# Fitting a minibinder to a LysM domain protein

A tryptophan stands out at this binding site: a large aromatic ring on a helix, beside strands whose smaller side chains and accessible backbone offer both packing and hydrogen bonds. The target is a LysM domain protein from Chloracidobacterium, and its partner is a helical minibinder of 66 residues.

Target sequence: MSATEKYRALIDMAHRHGVANFSASEENGVLTLSGSTTDAVQQEMLKAWQIIDPSLSAGDLVFAITADGQGSGQTYTVKPGDTLSRIAAQYGTTWQNIYEHNRDTIKNPDLIYPGQVIRIP

Starting binder: SYEELLKSFIERFEAALREQGDPRSAAVAFNKAGAEIRRKIKDESLERIGMQVLYRAYVEIREERQ

The two are predicted to dock like this:
Amino acid sequence: MSATEKYRALIDMAHRHGVANFSASEENGVLTLSGSTTDAVQQEMLKAWQIIDPSLSAGDLVFAITADGQGSGQTYTVKPGDTLSRIAAQYGTTWQNIYEHNRDTIKNPDLIYPGQVIRIP
Amino acid sequence: SYEELLKSFIERFEAALREQGDPRSAAVAFNKAGAEIRRKIKDESLERIGMQVLYRAYVEIREERQ
């Protein structure tokens, strides 16, 4: 069983939660996962990893998923008609705060797309 | 300071990683260093930067071995 097959649940979690700049690549029997996400999603992935490999010592996974340091643990999947201002109001924050924490994927704060996953600080 | 602690982690990691002769030992070394950063560096910006720098070092050394 390849490392990719063994850790499929982590790859699925990363896609479901919209881990930013997510990459999964296996070389020499070692799966490398990289990207950035919220603290809550990172912690969930670390827990799932420990269920698959309780000792964290099999050496077939490199866990390089970072938390962006903003702490809320929330993500939001953009729906048709959303703006950062409306999303920010739902979460009690500002659109500037959301934009600043998503600069890797949001280049224009007025342009977000249905299906896009954004971090809520 | 957390900056001095992070610099120390990176230096130790690079030395330890270059001593690892196989990909699995290198992966364990990376994960251990990453866990130490997440546990010991409480400044959120330095933690994130530290993980990014750690990962870049890991990738560079891995590519040197290919």

All the structures and binding outcomes here come from computation, and none has been measured. The binder meets the target mainly through its second and third helices. Each candidate changes binder residues and is compared with the running best, initially the starting design.

## What comes of methionine in place of Asn31 and leucine in place of Arg48?

The pair is computed to be strongly unfavorable, so the starting design stays. Asn31, on binder helix 2, rests against the target's Trp49 and hydrogen bonds to the backbone of its Leu61 and Phe63. Arg48, on binder helix 3, lies against target Asp68.

The candidate has no reliable predicted placement. Methionine cannot reproduce an amide's hydrogen bonds, and leucine offers no charge to an aspartate, so either could be responsible.

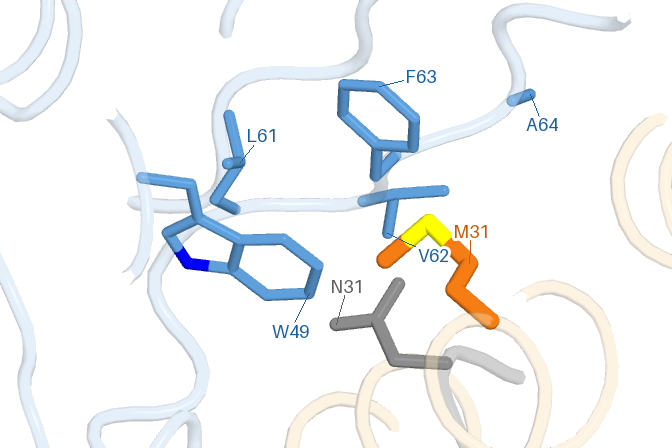
Methionine in place of Asn31, overlaid on the earlier pose near target Trp49, Leu61 and Phe63, with the old side chain gray, the new orange and the target blue. These views use one predicted model apiece and draw its polar contacts as dashes; the text counts only contacts that most of the models share.

## What about glutamine in place of Asn31 and tyrosine in place of Arg62?

This candidate is also computed to be highly unfavorable and is set aside. Arg62, on binder helix 3, starts with a salt bridge to target Glu27 and a hydrogen bond to target Thr32. The altered binder cannot be placed with confidence. Glutamine keeps the amide, but its extra carbon may spoil the fit to the target backbone, while tyrosine gives up the positive charge.

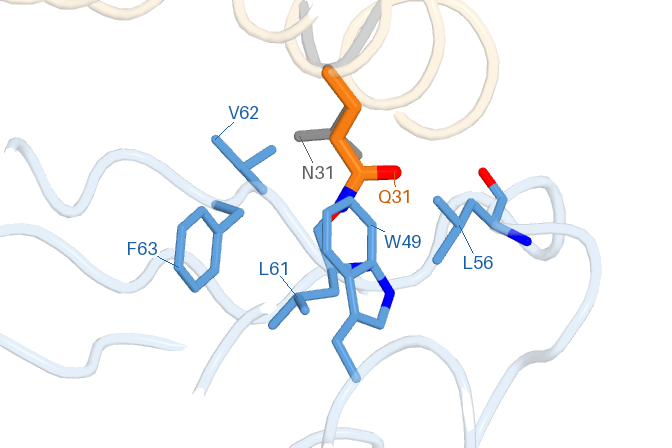
Glutamine in place of Asn31, overlaid on the earlier pose near target Trp49, Leu61 and Phe63.

## How does phenylalanine in place of Tyr55 fare?

It is computed to be favorable and gives a new running best. From binder helix 3, both rings cover Thr32, Ser34 and Ala64 on the target's strands, so the contacts alone do not explain the gain. Perhaps tyrosine's hydroxyl sheds water here without finding a good hydrogen bond in return.

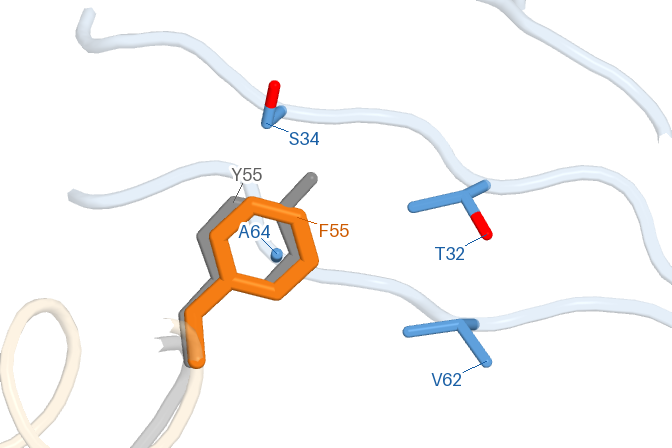
Phenylalanine in place of Tyr55, beside target Thr32, Ser34 and Ala64.

## What follows from tyrosine in place of Phe30 and aspartate in place of Glu44?

Together they are computed to be unfavorable, and neither is kept. Phe30, on binder helix 2, touches target Val62 and Ala64, whereas tyrosine retains only Val62. A hydroxyl may suit this nonpolar patch poorly.

On binder helix 3, Glu44 sits near the similarly charged target Asp39, and the shorter aspartate makes no lasting contact. Any relief from repulsion fails to carry the pair, though their separate effects are unknown.

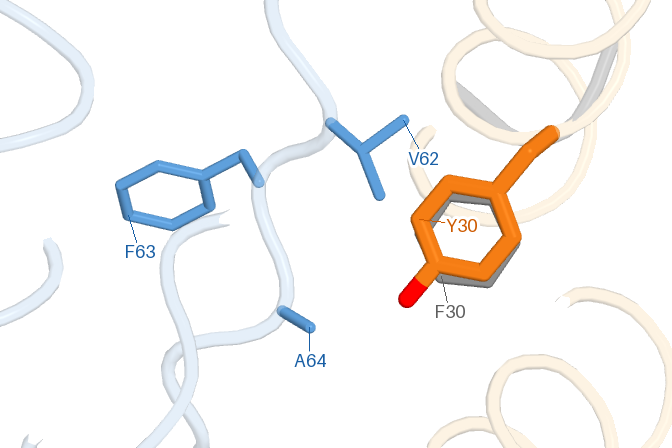
Tyrosine in place of Phe30 near target Val62 and Ala64, with the old binder overlaid on the new pose.

## What happens with histidine in place of Tyr58 and leucine in place of Arg62?

The change is computed to be unfavorable by a wide margin and is dropped. In the running best, these helix 3 residues work side by side, Tyr58 against target Val62 and Arg62 hydrogen bonding to target Thr32. The new arrangement is too uncertain to read. A smaller, more polar ring may cover valine less well, and leucine's side chain cannot hydrogen bond.

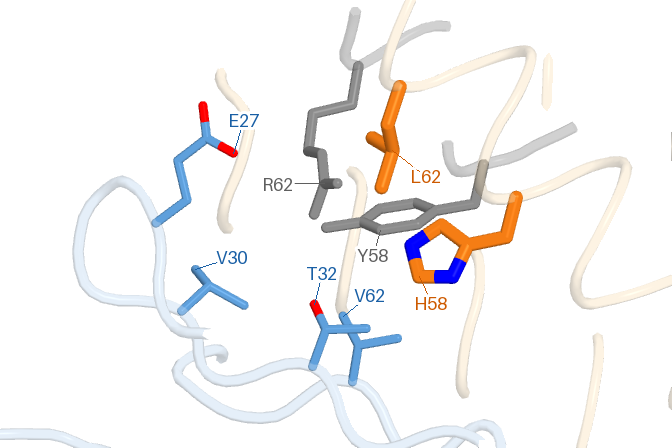
Histidine in place of Tyr58 and leucine in place of Arg62, overlaid on the earlier pose near target Glu27, Thr32 and Val62.

## How about asparagine in place of Asp43 and glutamate in place of Gln52?

This pair is computed to be favorable, and both join the running best. Position 43 lies in a binder loop and position 52 on helix 3, and neither keeps contact with the target before or after. A negative charge effectively moves along the binder, but the contacts reveal neither why that helps nor which substitution matters.

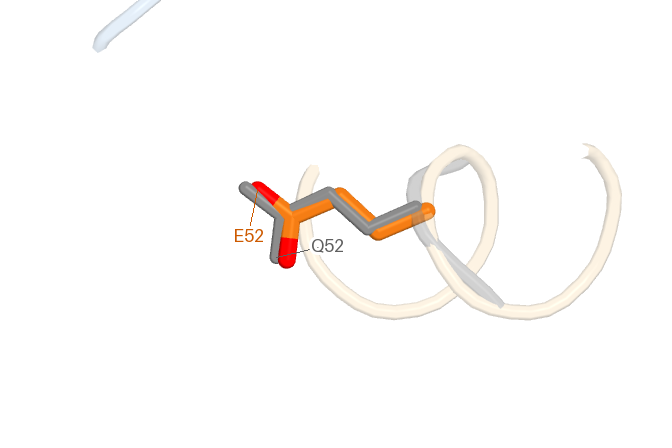
Glutamate in place of Gln52, with no target residue close enough to show.

## What do methionine in place of Tyr58 and lysine in place of Arg62 do?

They are computed to be strongly unfavorable, leaving the running best unchanged. Methionine still touches target Val62, and lysine preserves the salt bridge that arginine makes with target Glu27 in the running best. However, the hydrogen bond to target Thr32 disappears, and binder Phe55 loses touch with target Ser34. Charge and nonpolar contact alone seem insufficient: arginine's branched tip, tyrosine's ring or both may set the local fit.

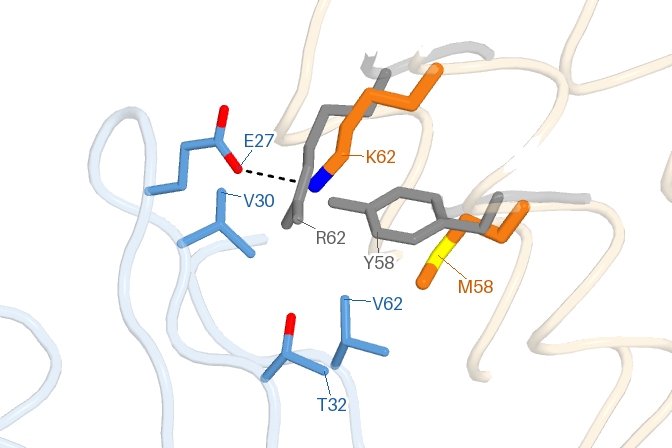
Methionine in place of Tyr58 and lysine in place of Arg62, beside target Glu27, Thr32 and Val62.

## Where do glycine in place of Arg48 and tryptophan in place of Met51 lead?

The result is computed to be very unfavorable and is discarded. Beforehand, binder Arg48 only grazes target Thr66, Ala67 and Asp68, while Met51, a turn along helix 3, leans on that threonine. Afterward, no dependable binding arrangement emerges. Glycine may loosen the helix, and tryptophan may be too bulky for methionine's space.

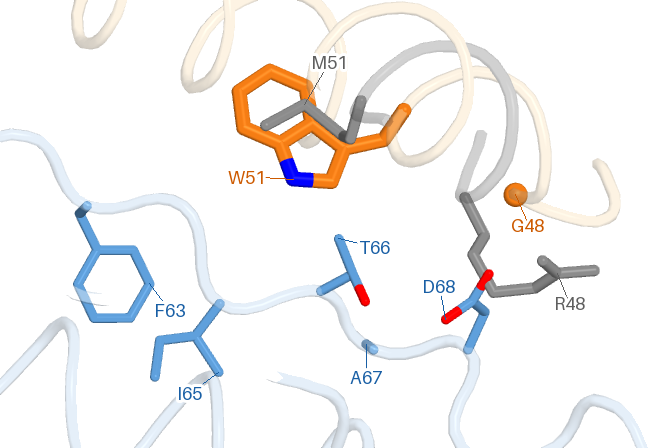
Tryptophan in place of Met51 and glycine in place of Arg48, near target Thr66, Ala67 and Asp68.

## What of valine in place of Phe30 and glycine in place of Arg48?

This combination, too, is computed to be strongly unfavorable, and the running best stands. The candidate's position on the target is unresolved. Valine probably cannot match phenylalanine's reach to target Val62 and Ala64, and glycine removes the side chain that brushes target Asp68. Both are also weaker helix formers than the residues they replace.

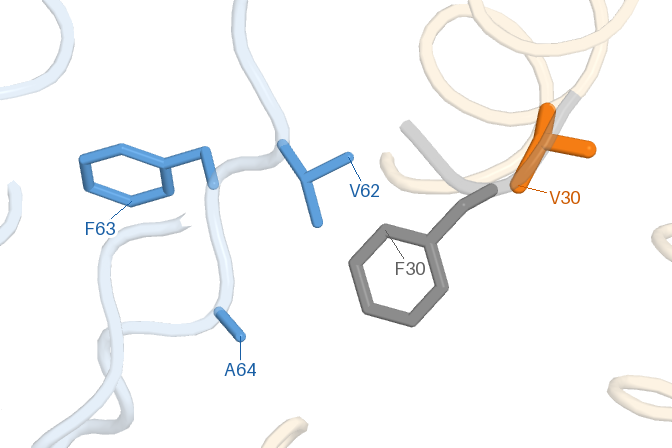
Valine in place of Phe30, overlaid on the earlier pose near target Val62 and Ala64.

## How do proline in place of Arg24 and glutamine in place of Arg48 fare?

They are computed to be highly unfavorable and go no further. Binder Arg24, early in helix 2, normally lies against Gly59 in a target loop, but this candidate yields no trustworthy pose. A proline directly after binder Pro23 could distort the start of the helix, while glutamine removes a positive charge near target Asp68.

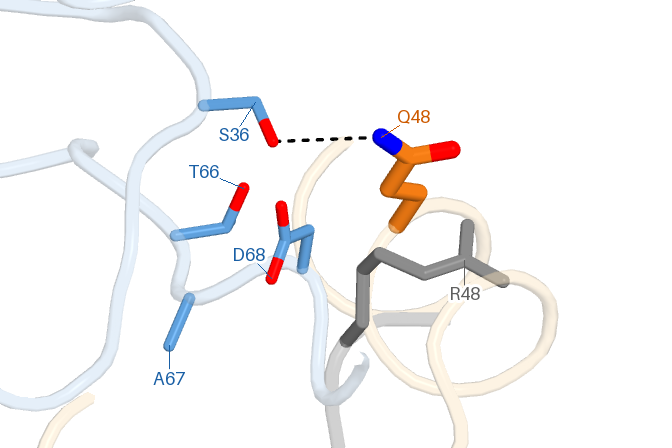
Glutamine in place of Arg48, near target Thr66, Ala67 and Asp68.

## What happens with tyrosine in place of Phe55?

The reversal is computed to be unfavorable, so phenylalanine stays. Tyrosine still meets target Thr32 and Ala64 but now misses Ser34. The starting tyrosine does reach that serine, so the lost contact cannot be the whole explanation. An unrewarded hydroxyl would fit both comparisons.

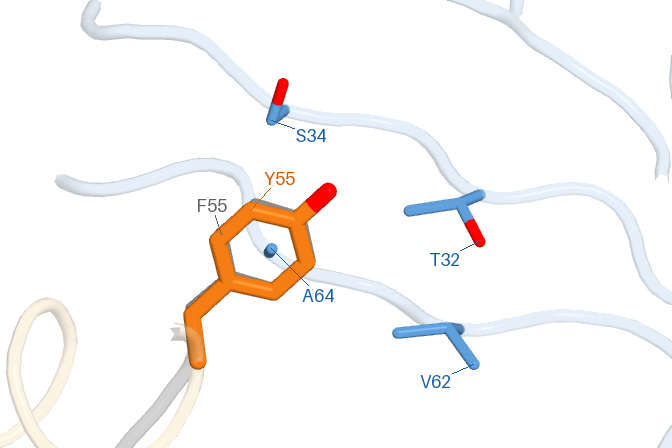
Tyrosine in place of Phe55, beside target Thr32, Ser34 and Ala64.

## What about leucine in place of Met51 and valine in place of Phe55?

This candidate is computed to be sharply unfavorable and is not kept. Leucine maintains methionine's contact with target Thr66, but valine merely skims target Ala64, where the ring also covered Thr32 and Ser34. Binder Glu44 gains a contact with target Asp68. Lost ring coverage is a plausible cause, although the pair does not isolate it.

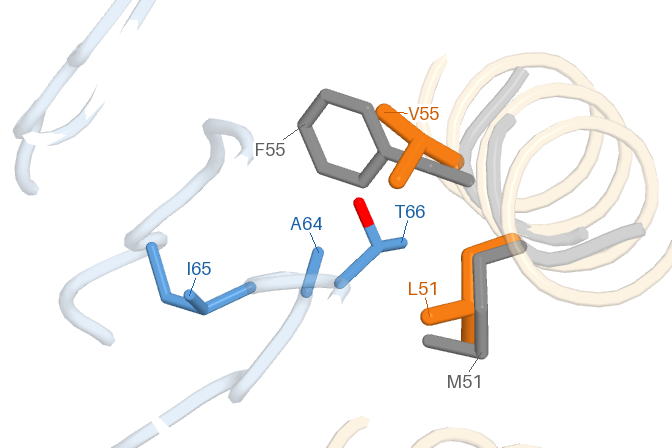
Valine in place of Phe55 and leucine in place of Met51 near target Ala64 and Thr66, with the old binder overlaid on the new pose.

## What comes of lysine in place of Ala16 and valine in place of Ala29?

The two are computed to be favorable together, and this candidate becomes the running best. Neither position 16, on binder helix 1, nor position 29, on helix 2, engages the target steadily in either design. The contacts leave the gain unexplained, though an effect on the binder's own fold is possible.

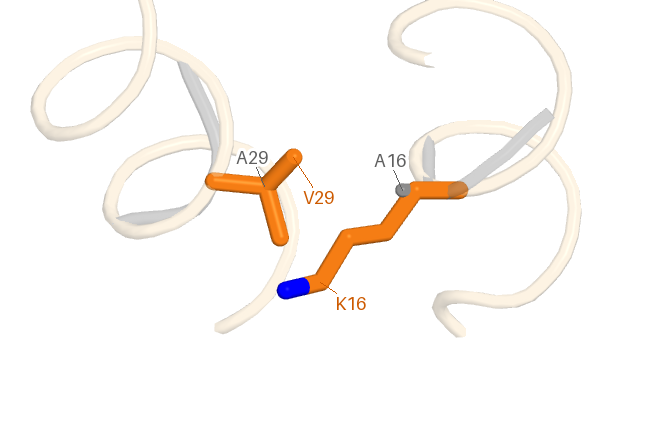
Lysine in place of Ala16 and valine in place of Ala29, with no target residue near enough to draw.

## What do serine in place of Glu44 and leucine in place of Met51 do?

Their effect is computed to be about neutral, and the running best is retained. Serine removes the like-charge pairing with target Asp39 and lightly brushes target Ala67 and Gly69. Leucine again takes over the contact with target Thr66. Unless the two effects cancel, leucine seems tolerated, which casts more suspicion on valine at binder position 55 in the earlier pair.

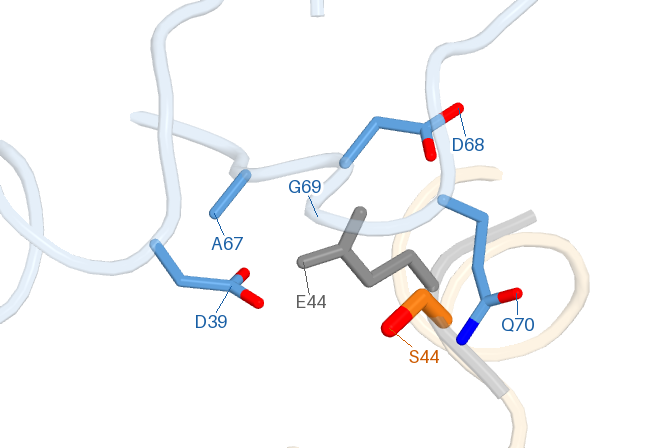
Serine in place of Glu44, near target Asp39, Ala67 and Gly69.

## How does alanine in place of Lys7 fare?

It is computed to make little difference, so lysine remains. Neither side chain at this position on binder helix 1 holds a target contact, consistent with the flat result.

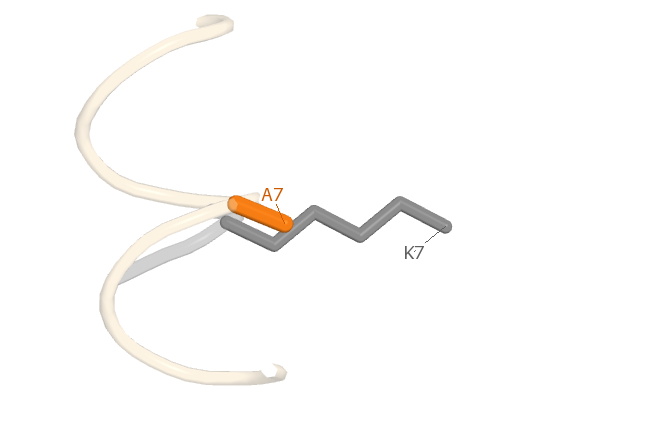
Alanine in place of Lys7, with no target residue close enough to show.

## What follows from glycine in place of Phe30 and threonine in place of Glu47?

The pair is computed to be strongly unfavorable and is left behind. Binder Phe30 covers target Val62 and Ala64, while Glu47, on binder helix 3, only brushes target Gln42 and Ala67. With both replaced, the binder has no convincing placement. Losing the ring and loosening helix 2 could explain this, though threonine may contribute.

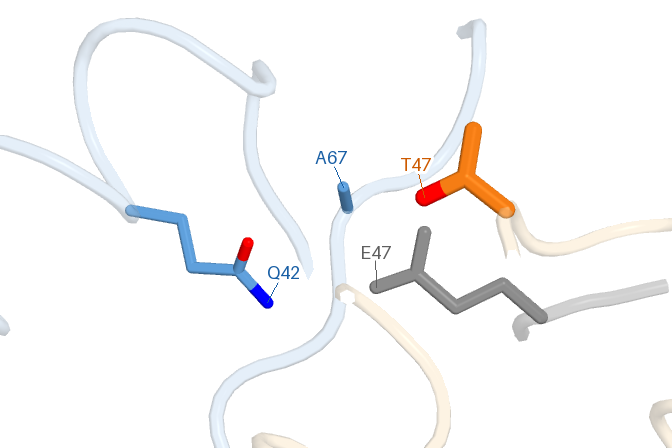
Threonine in place of Glu47, overlaid on the earlier pose near target Gln42 and Ala67.

## The resulting design and what this target wants

The overall best carries lysine in place of Ala16, valine in place of Ala29, asparagine in place of Asp43, glutamate in place of Gln52 and phenylalanine in place of Tyr55. It is computed to be far more favorable than the start, with a confidently predicted interface.

Final binder: SYEELLKSFIERFEAKLREQGDPRSAAVVFNKAGAEIRRKIKNESLERIGMEVLFRAYVEIREERQ

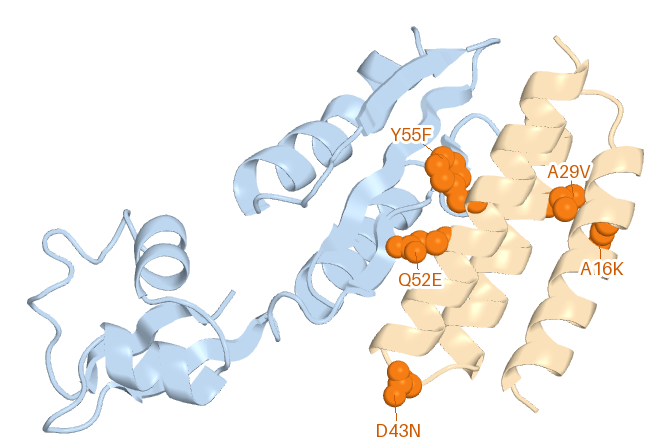
The final complex, with the target pale blue, the binder pale orange and side chains that differ from the start as orange spheres.

The predictions favor aromatic rings across the target's strands: binder Phe30 over Val62 and Ala64, binder Tyr58 over Val62, and binder Phe55 over Thr32, Ser34 and Ala64. The preference for phenylalanine over tyrosine at position 55 is the clearest, since the other interface lessons rest on paired substitutions.

Around the rings, they favor binder Asn31, whose short amide reaches the backbone beside target Trp49, and arginines at binder positions 48 and 62, facing target Asp68 and Thr32 respectively. Binder position 51 appears to accept methionine or leucine against target Thr66.

The predictions disfavor candidates that shrink the rings, lengthen residue 31, replace those arginines, or put glycine or proline into the contacting helices. They favor preserving this binding face while exploring positions away from it, where two pairs of substitutions bring computed gains without any steady target contact.